# Minibinder design review: an Acidobacteriota HTH gntR-type domain-containing protein

The target was the HTH gntR-type domain-containing protein from an Acidobacteriota bacterium.

Target sequence, possibly a single domain of the protein: MQFWFARASEVSIREQLVTQVILGILSDDLSPGQRLPSTRELARRFHLHPNTISAGYRQLERDKWVESLARH

Starting binder sequence: QIIIDEEEEEEEEEEIEELLDQLDDDSPYVRLFKATYRTFGGTKRGVVRLARIFRKLAAEEGPDEETFDLIIRLLTLILRAYLRRLRRRQ

The predicted pose of the binder on its target:
């Protein structure tokens, strides 16, 4: 799955991430069991704060859009 | 008893139309995006089709930052409206 971000948008980066993941699921661009990039990978690739990506992923988990694989 | 936030829905719909009017019709994908929203609205079919058009726009025309901003804002509002209605479905 490909991501794009508009840095000068009124929509926060967190919400842009959440929107694109949900749209990917609804349009079958993301399949059940398909992995999202790690927070570290996305933050580095797009020069974003890791905390912003993590917050977006946690929102998706809370809303049951994605499944968290425990990594301790 | 259902609590309906009608004022927020009206504001979102007005913002969606305002953003649609700001898109430049020179792009075929932008014209398709606008026509698709006007045909299907914020239904699931509409949301899915709009998402696919966005991916083609992003992949094939390259980013115009202003157009990306408008499209991302549109998709965010349209998705929120769809999810709000899905949540209220009985």
């Amino acid at each position: 799955m490909q991501f794009w971000f508009a840095r000068a948008s009124e929509v926060s980066i967190r919400e842009q991430l959440v929107t694109q993941v949900i749209l990917g699921i609804l349009s079958d661009d993301l399949s059940p069991g398909q992995r999202l990039p790690s927070t570290r990978e996305l933050a580095r690739r797009f020069h974003l704060h890791p905390n912003t990506i993590s917050a977006g992923y946690r929102q998706l988990e809370r809303d049951k859009w994605v499944e968290s694989l425990a990594r301790h | 008893q259902i609590i309906i936030d009608e004022e927020e829905e009206e504001e979102e719909e007005e913002e969606i139309e305002e953003l649609l009017d700001q898109l430049d019709d020179d792009s075929p994908y932008v014209r398709l995006f606008k026509a698709t929203y006007r045909t299907f609205g914020g239904t699931k079919r509409g949301v899915v089709r709009l998402a696919r058009i966005f991916r083609k726009l992003a992949a094939e025309e390259g980013p115009d930052e202003e157009t990306f901003d408008l499209i991302i804002r549109l998709l965010t509002l349209i998705l929120r409206a769809y999810l709000r209605r899905l949540r209220r479905r009985q």

All structures, and all judgments of whether a substitution helped, hurt or preserved binding, were computed rather than measured.

## R52H and R55H

Two arginines on binder helix 3 became histidines. Arg52 had hydrogen-bonded to the backbone of target Ser27, while Arg55 had hydrogen-bonded to Ser27 and formed a salt bridge with target Asp29. The variant was predicted to bind worse than the starting design.

His52 kept the backbone bond and rested against Ser27, but His55 retained only packing against Asp29. Shorter, mostly neutral histidine probably could not replace the polar contacts of Arg55, although the two substitutions were not separated.

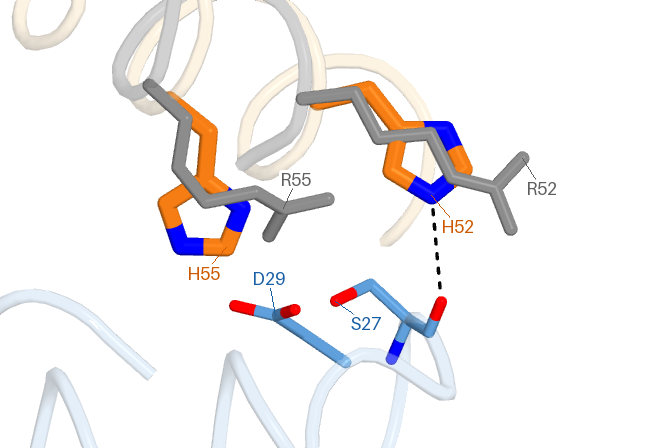
R52H and R55H near target Ser27 and Asp29, with old side chains in gray, new ones in orange and target residues in blue. Dashes in these pictures mark polar contacts in a single prediction; the text goes by what most predictions agree on, which may be fewer bonds.

## L79F

Leu79 on binder helix 4, which sat against target Thr19, Ile22 and Leu23, was replaced with phenylalanine. The predicted loss was large.

The complex could not be modelled reliably, leaving the new contacts unknown. A rigid aromatic ring may have been too bulky for this patch of the target helix.

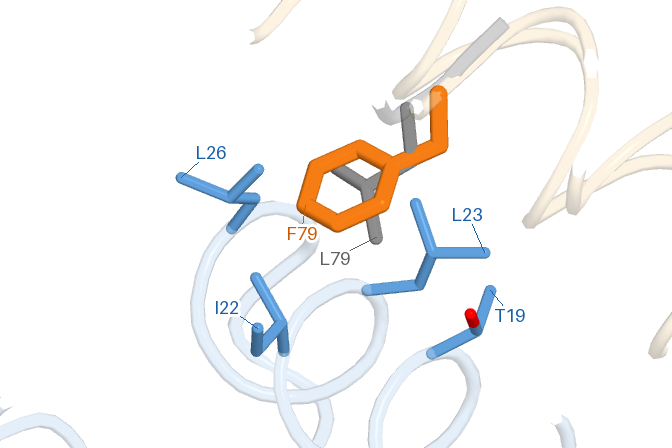
L79F with target Thr19, Ile22, Leu23 and Leu26.

## D69P and I72Y

On binder helix 4, proline replaced Asp69, a hydrogen-bond partner of target Ser9, and tyrosine replaced Ile72, which touched target Gln16. Together they were predicted to weaken binding greatly.

Pro69 still touched Ser9 but lost the hydrogen bond. Tyr72 lay against Gln16 and hydrogen-bonded to target Gln20 and the backbone of target Trp4. Proline may have strained the helix, or tyrosine may have crowded the interface despite its new bonds.

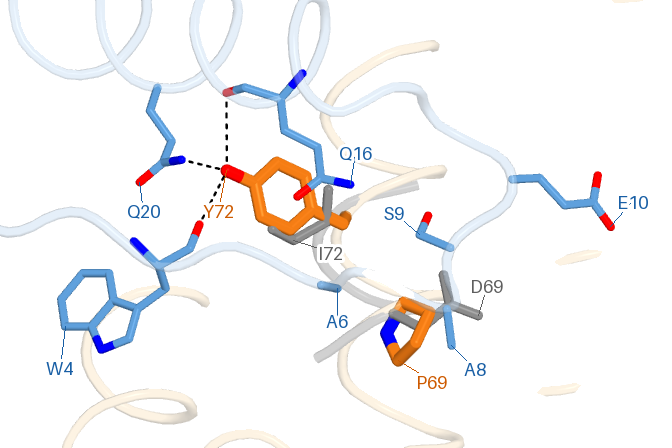
D69P and I72Y among target residues including Trp4, Ser9, Gln16 and Gln20.

## L75F and L83Y

Aromatic residues replaced two leucines on binder helix 4: Leu75, which contacted target Leu23, and Leu83, which contacted target Trp65. The predicted effect was negative.

Both rings kept those partners, but polar links disappeared between binder Arg52 and target Ser27, binder Thr76 and target Thr19, and binder Arg80 and target Glu15. The added bulk plausibly shifted how the binder sat.

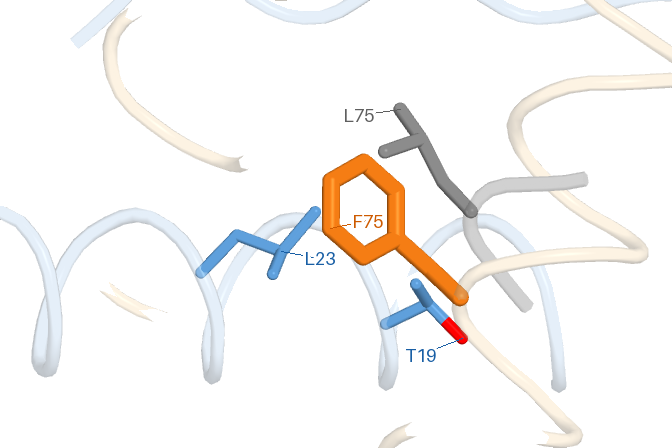
L75F, from the paired variant, with target Thr19 and Leu23.

## L75F alone

Binder Leu75, the neighbor of target Leu23, became phenylalanine with no other change. This variant was predicted to bind worse than the starting design, still the running best.

Phe75 stayed on Leu23. Binder Phe68 picked up target Phe5 and Ala6, while binder Arg52 lost its bond to target Ser27. The ring alone was therefore unfavorable, perhaps because it tilted the binder toward the target's N-terminal loop.

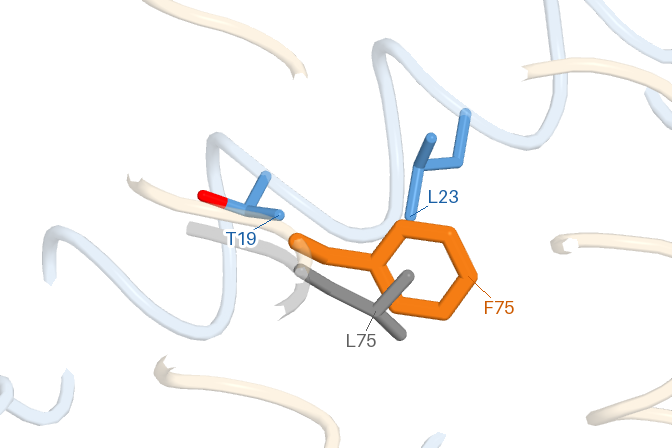
The single substitution L75F beside target Thr19 and Leu23.

## R55Y and R73Q

Tyrosine replaced binder Arg55, the partner of target Ser27 and Asp29. Glutamine replaced Arg73 on binder helix 4, which had formed a salt bridge with target Glu10 and leaned on Val11. The result was a predicted loss.

Tyr55 hydrogen-bonded to the target backbone at Gln20 and Gly24 and touched Asp29, while Gln73 only grazed target Ser9. Giving up the salt bridges probably cost more than the new bonds returned.

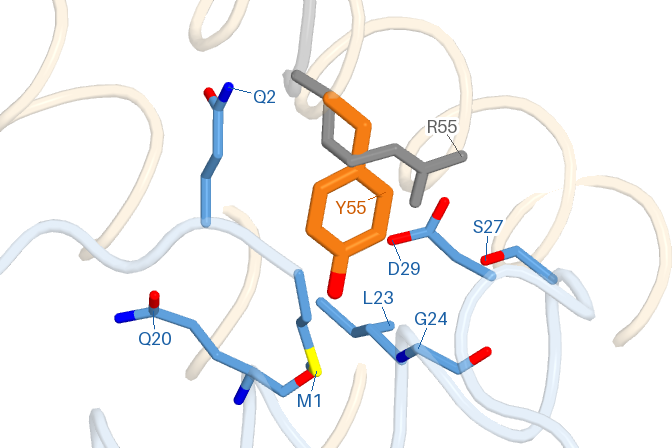
R55Y, from the paired variant, with target residues including Gln20, Gly24, Ser27 and Asp29.

## L79I

Binder Leu79, nestled among target Thr19, Ile22 and Leu23, was exchanged for its isomer isoleucine. The substitution was predicted to weaken binding.

Ile79 reached the same residues, although binder Arg52 lost its bond to the backbone of target Ser27. Since size and hydrophobicity hardly changed, shape probably mattered: isoleucine branches closer to the backbone and fills the space differently.

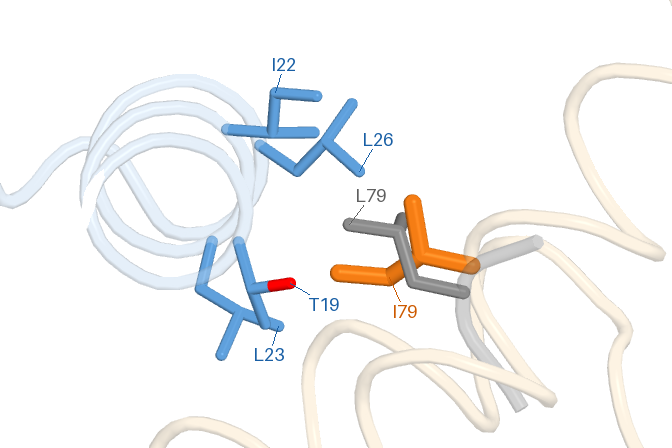
L79I with target Thr19, Ile22, Leu23 and Leu26.

## Y82I

Tyr82 on binder helix 4, which only brushed target Leu26, became isoleucine. The variant was predicted to bind worse.

Ile82 made no lasting contact with the target. Among other shifts, binder Arg52 gained a salt bridge with target Asp28, and binder Arg55 lost its hydrogen bond to target Ser27. The tyrosine may have helped position this edge of the interface despite its light contact.

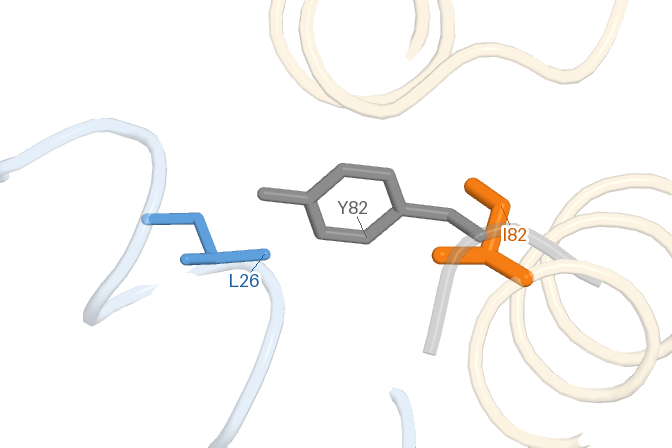
Y82I near target Leu26.

## F54L and R73S

Leucine replaced Phe54 on binder helix 3, which had marginal contact with target Trp4. Serine replaced binder Arg73, the partner of target Glu10 and Val11. The predicted effect was strongly negative.

Leu54 had no stable target partner. Ser73 hydrogen-bonded to target Ser9, which binder Asp69 no longer contacted. Losing the Glu10 salt bridge likely contributed, but removing the ring at position 54 could also have mattered.

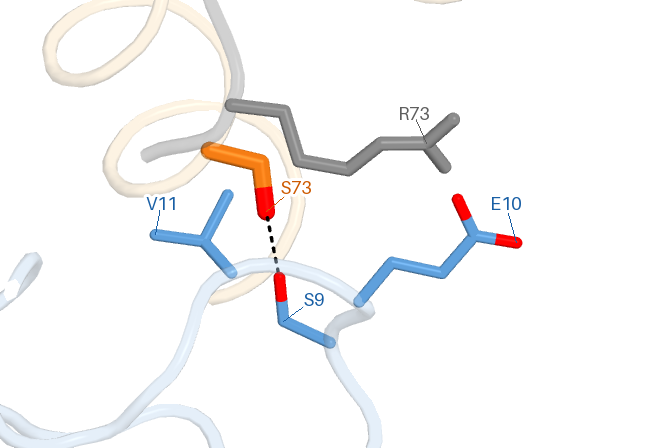
R73S with target Ser9, Glu10 and Val11.

## A51M

Ala51 on binder helix 3, in contact with target Leu23, was enlarged to methionine. A predicted loss followed.

Met51 touched target Gln20 as well as Leu23, and binder Arg55 gained contact with target Trp4. The extra contacts did not help, which suggests that a small residue here let the helices approach closely.

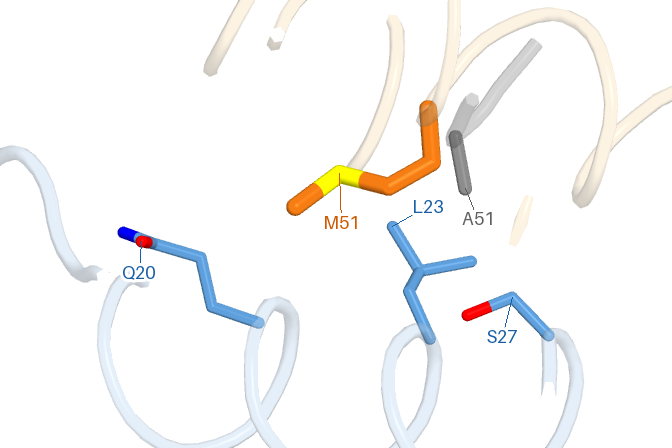
A51M with target Gln20, Leu23 and Ser27.

## R80N

Asparagine replaced Arg80 on binder helix 4, which had formed a salt bridge with target Glu15. Predicted binding was essentially unchanged, and the substitution was not kept.

Asn80 hydrogen-bonded to the same glutamate, so a neutral polar partner appeared sufficient here.

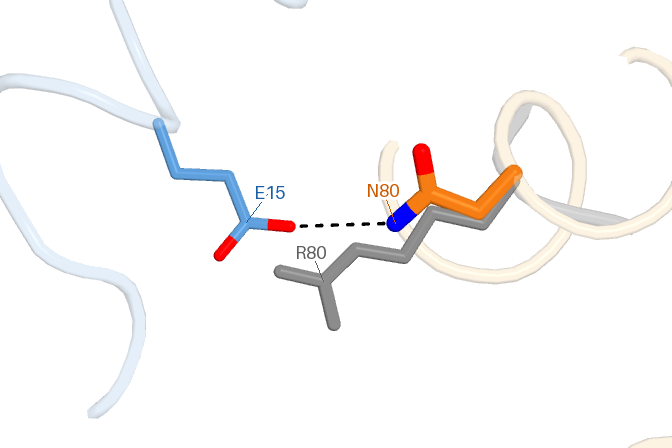
R80N beside target Glu15.

## R55Y alone

Binder Arg55, with its hydrogen bond to target Ser27 and salt bridge to Asp29, became tyrosine while binder Arg73 stayed in place. This was predicted to weaken binding.

Tyr55 again bonded to the target backbone at Gln20 and Gly24, but kept none of the arginine's contacts. Together with the histidine variant, this suggested that the position needed a long, positively charged side chain.

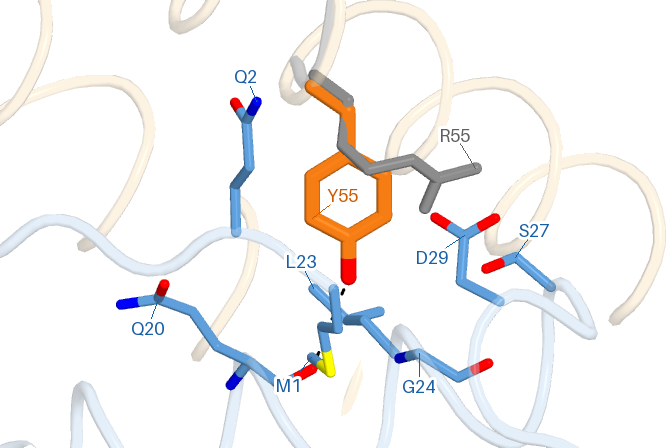
The single substitution R55Y with target residues including Gln20, Gly24, Ser27 and Asp29.

## V48H

Val48 on binder helix 3, which lay against target Leu26 and Ser27, was changed to histidine. The predicted effect was negative.

His48 kept Ser27 but lost Leu26, and binder Arg52 lost its backbone bond to Ser27. New contacts with target Phe5 and Ala6 formed farther along the interface. A polar ring was probably a poorer match for Leu26 than compact, nonpolar valine.

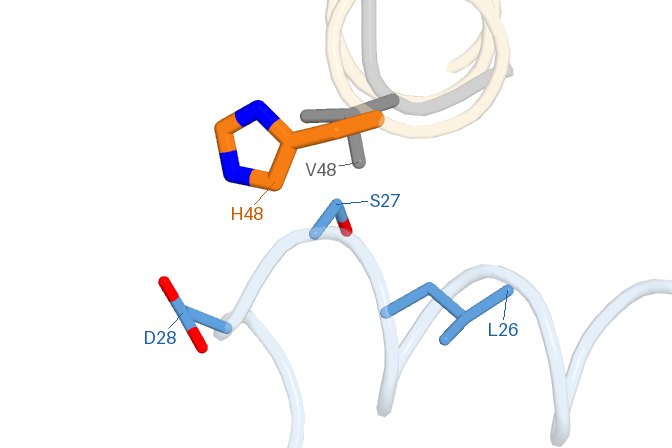
V48H with target Leu26, Ser27 and Asp28.

## Q1N and F68M

Asparagine replaced binder Gln1, a terminal residue with no persistent target contact, and methionine replaced Phe68 on binder helix 4, which rested on target Trp4. The variant was predicted to bind better and became the running best.

Asn1 remained unengaged, and Met68 stayed on Trp4. Binder Phe54 gained contact with target Gln20, while binder Val48 lost target Leu26. Flexible methionine may have fitted the tryptophan more comfortably. Its location made it the likelier cause, but neither substitution was tested alone.

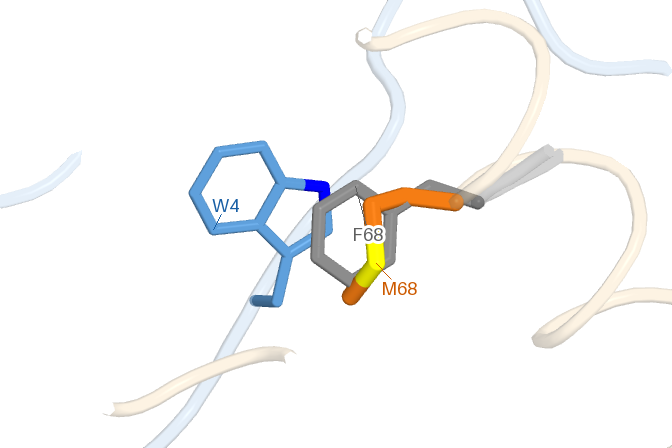
F68M beside target Trp4.

## I72M

In the new running best, binder Ile72 touched target Trp4 and Gln16. Replacing it with methionine gave a predicted gain, and the substitution was carried forward.

Met72 lay across target Gln16 and Gln20. Binder Ala58 and Glu65 gained contact with Trp4, and binder Val48 recovered target Leu26. An unbranched chain probably reached Gln20 while letting its neighbors settle, which the stiffer tyrosine tried alongside D69P may not have allowed.

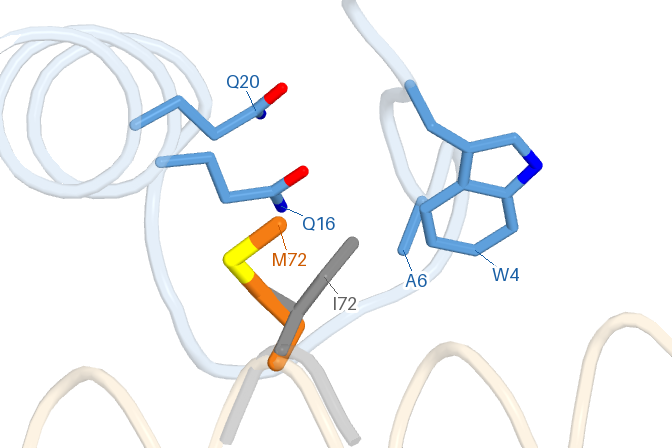
I72M with target Trp4, Ala6, Gln16 and Gln20.

## E15H

Glu15 on binder helix 1, whose negative charge lay near that of target Glu10, became histidine. The predicted effect was neutral, so the running best kept its glutamate.

His15 formed no consistent contact with the target. Any repulsion between the glutamates was presumably minor.

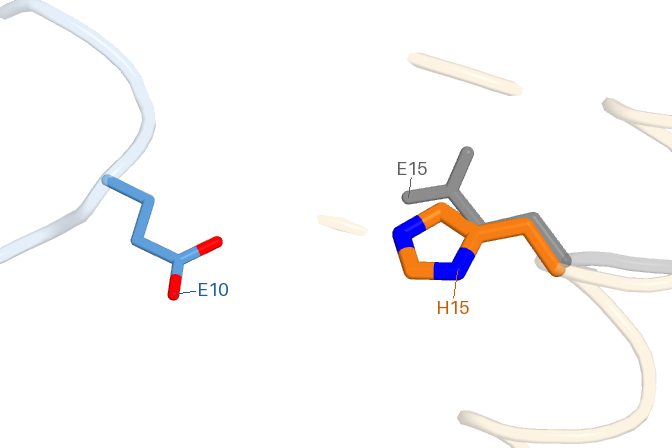
Binder substitution E15H near target Glu10.

## M68E and L79M

Glutamate replaced binder Met68 beside target Trp4, and methionine replaced binder Leu79 against target Thr19, Ile22 and Leu23. The variant was predicted to bind far worse than the running best.

Glu68 hydrogen-bonded to Trp4 and touched target Ala6, and Met79 kept the leucine's partners. However, binder Arg55 lost its hydrogen bond to target Ser27 and its packing against Asp29, and binder Phe54 left target Gln20. Partly burying a charge, losing leucine's shape, or both could have been responsible.

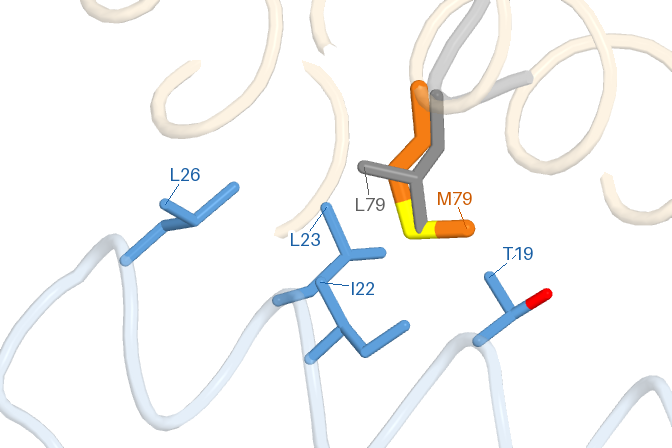
L79M with target Thr19, Ile22, Leu23 and Leu26.

## A58V

Ala58 on binder helix 3, which touched target Trp4, became valine. This was predicted to strengthen binding, and the variant became the running best.

Val58 kept Trp4 and also reached target Gln2. The modest increase in nonpolar bulk probably filled spare room beside the target's N-terminal loop.

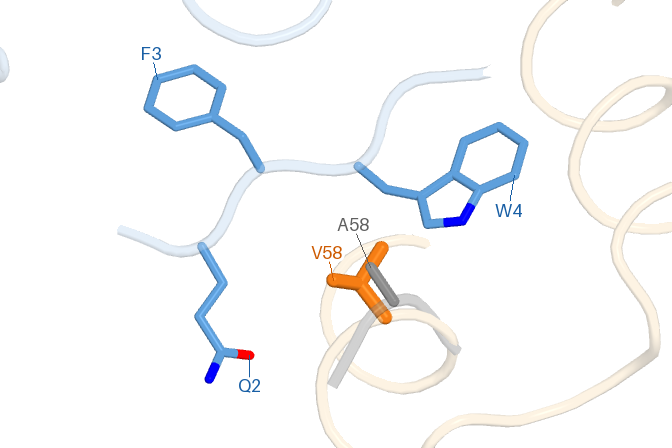
A58V with target Gln2, Phe3 and Trp4.

## Q1N, A58V, F68M and I72M combined

The best design overall carried these four substitutions. It was predicted to bind far better than the starting design, and its interface was modelled with confidence.

Final binder sequence: NIIIDEEEEEEEEEEIEELLDQLDDDSPYVRLFKATYRTFGGTKRGVVRLARIFRKLVAEEGPDEETMDLIMRLLTLILRAYLRRLRRRQ

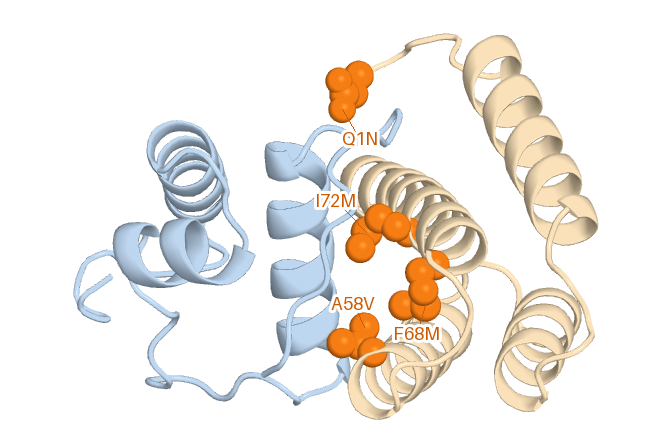
The final complex, with the target in pale blue, the binder in pale orange and the side chains changed by Q1N, A58V, F68M and I72M as orange spheres.

## What this target wants from a binder

The predictions favored a closely fitted nonpolar center, with binder helices 3 and 4 lying against target Thr19, Ile22, Leu23 and Leu26. On the binder, that meant compact Val48, small Ala51 and leucines at 75 and 79. Binder Thr76 added a hydrogen bond to Thr19, while Tyr82 and Leu83 covered target Leu26 and Trp65, respectively.

The predicted gains clustered around target Trp4. There the models preferred valine at binder position 58 and flexible methionine at 72 and probably 68, all of which touched the tryptophan in the final complex.

Among polar contacts, the predictions supported binder Arg55 opposite target Ser27 and Asp29. Binder Arg73 at target Glu10 and binder Asp69 at target Ser9 also seemed worth keeping, though that evidence came only from paired substitutions. Charge appeared dispensable at binder positions 15 and 80.

The predictions argued against extra bulk in the center, altered branching at binder position 79 and loss of the charge at 55. Less certainly, they disfavored proline at 69 and glutamate at 68. Several variants gained contacts or hydrogen bonds yet were predicted to bind worse, so fit appeared to matter more than added contact.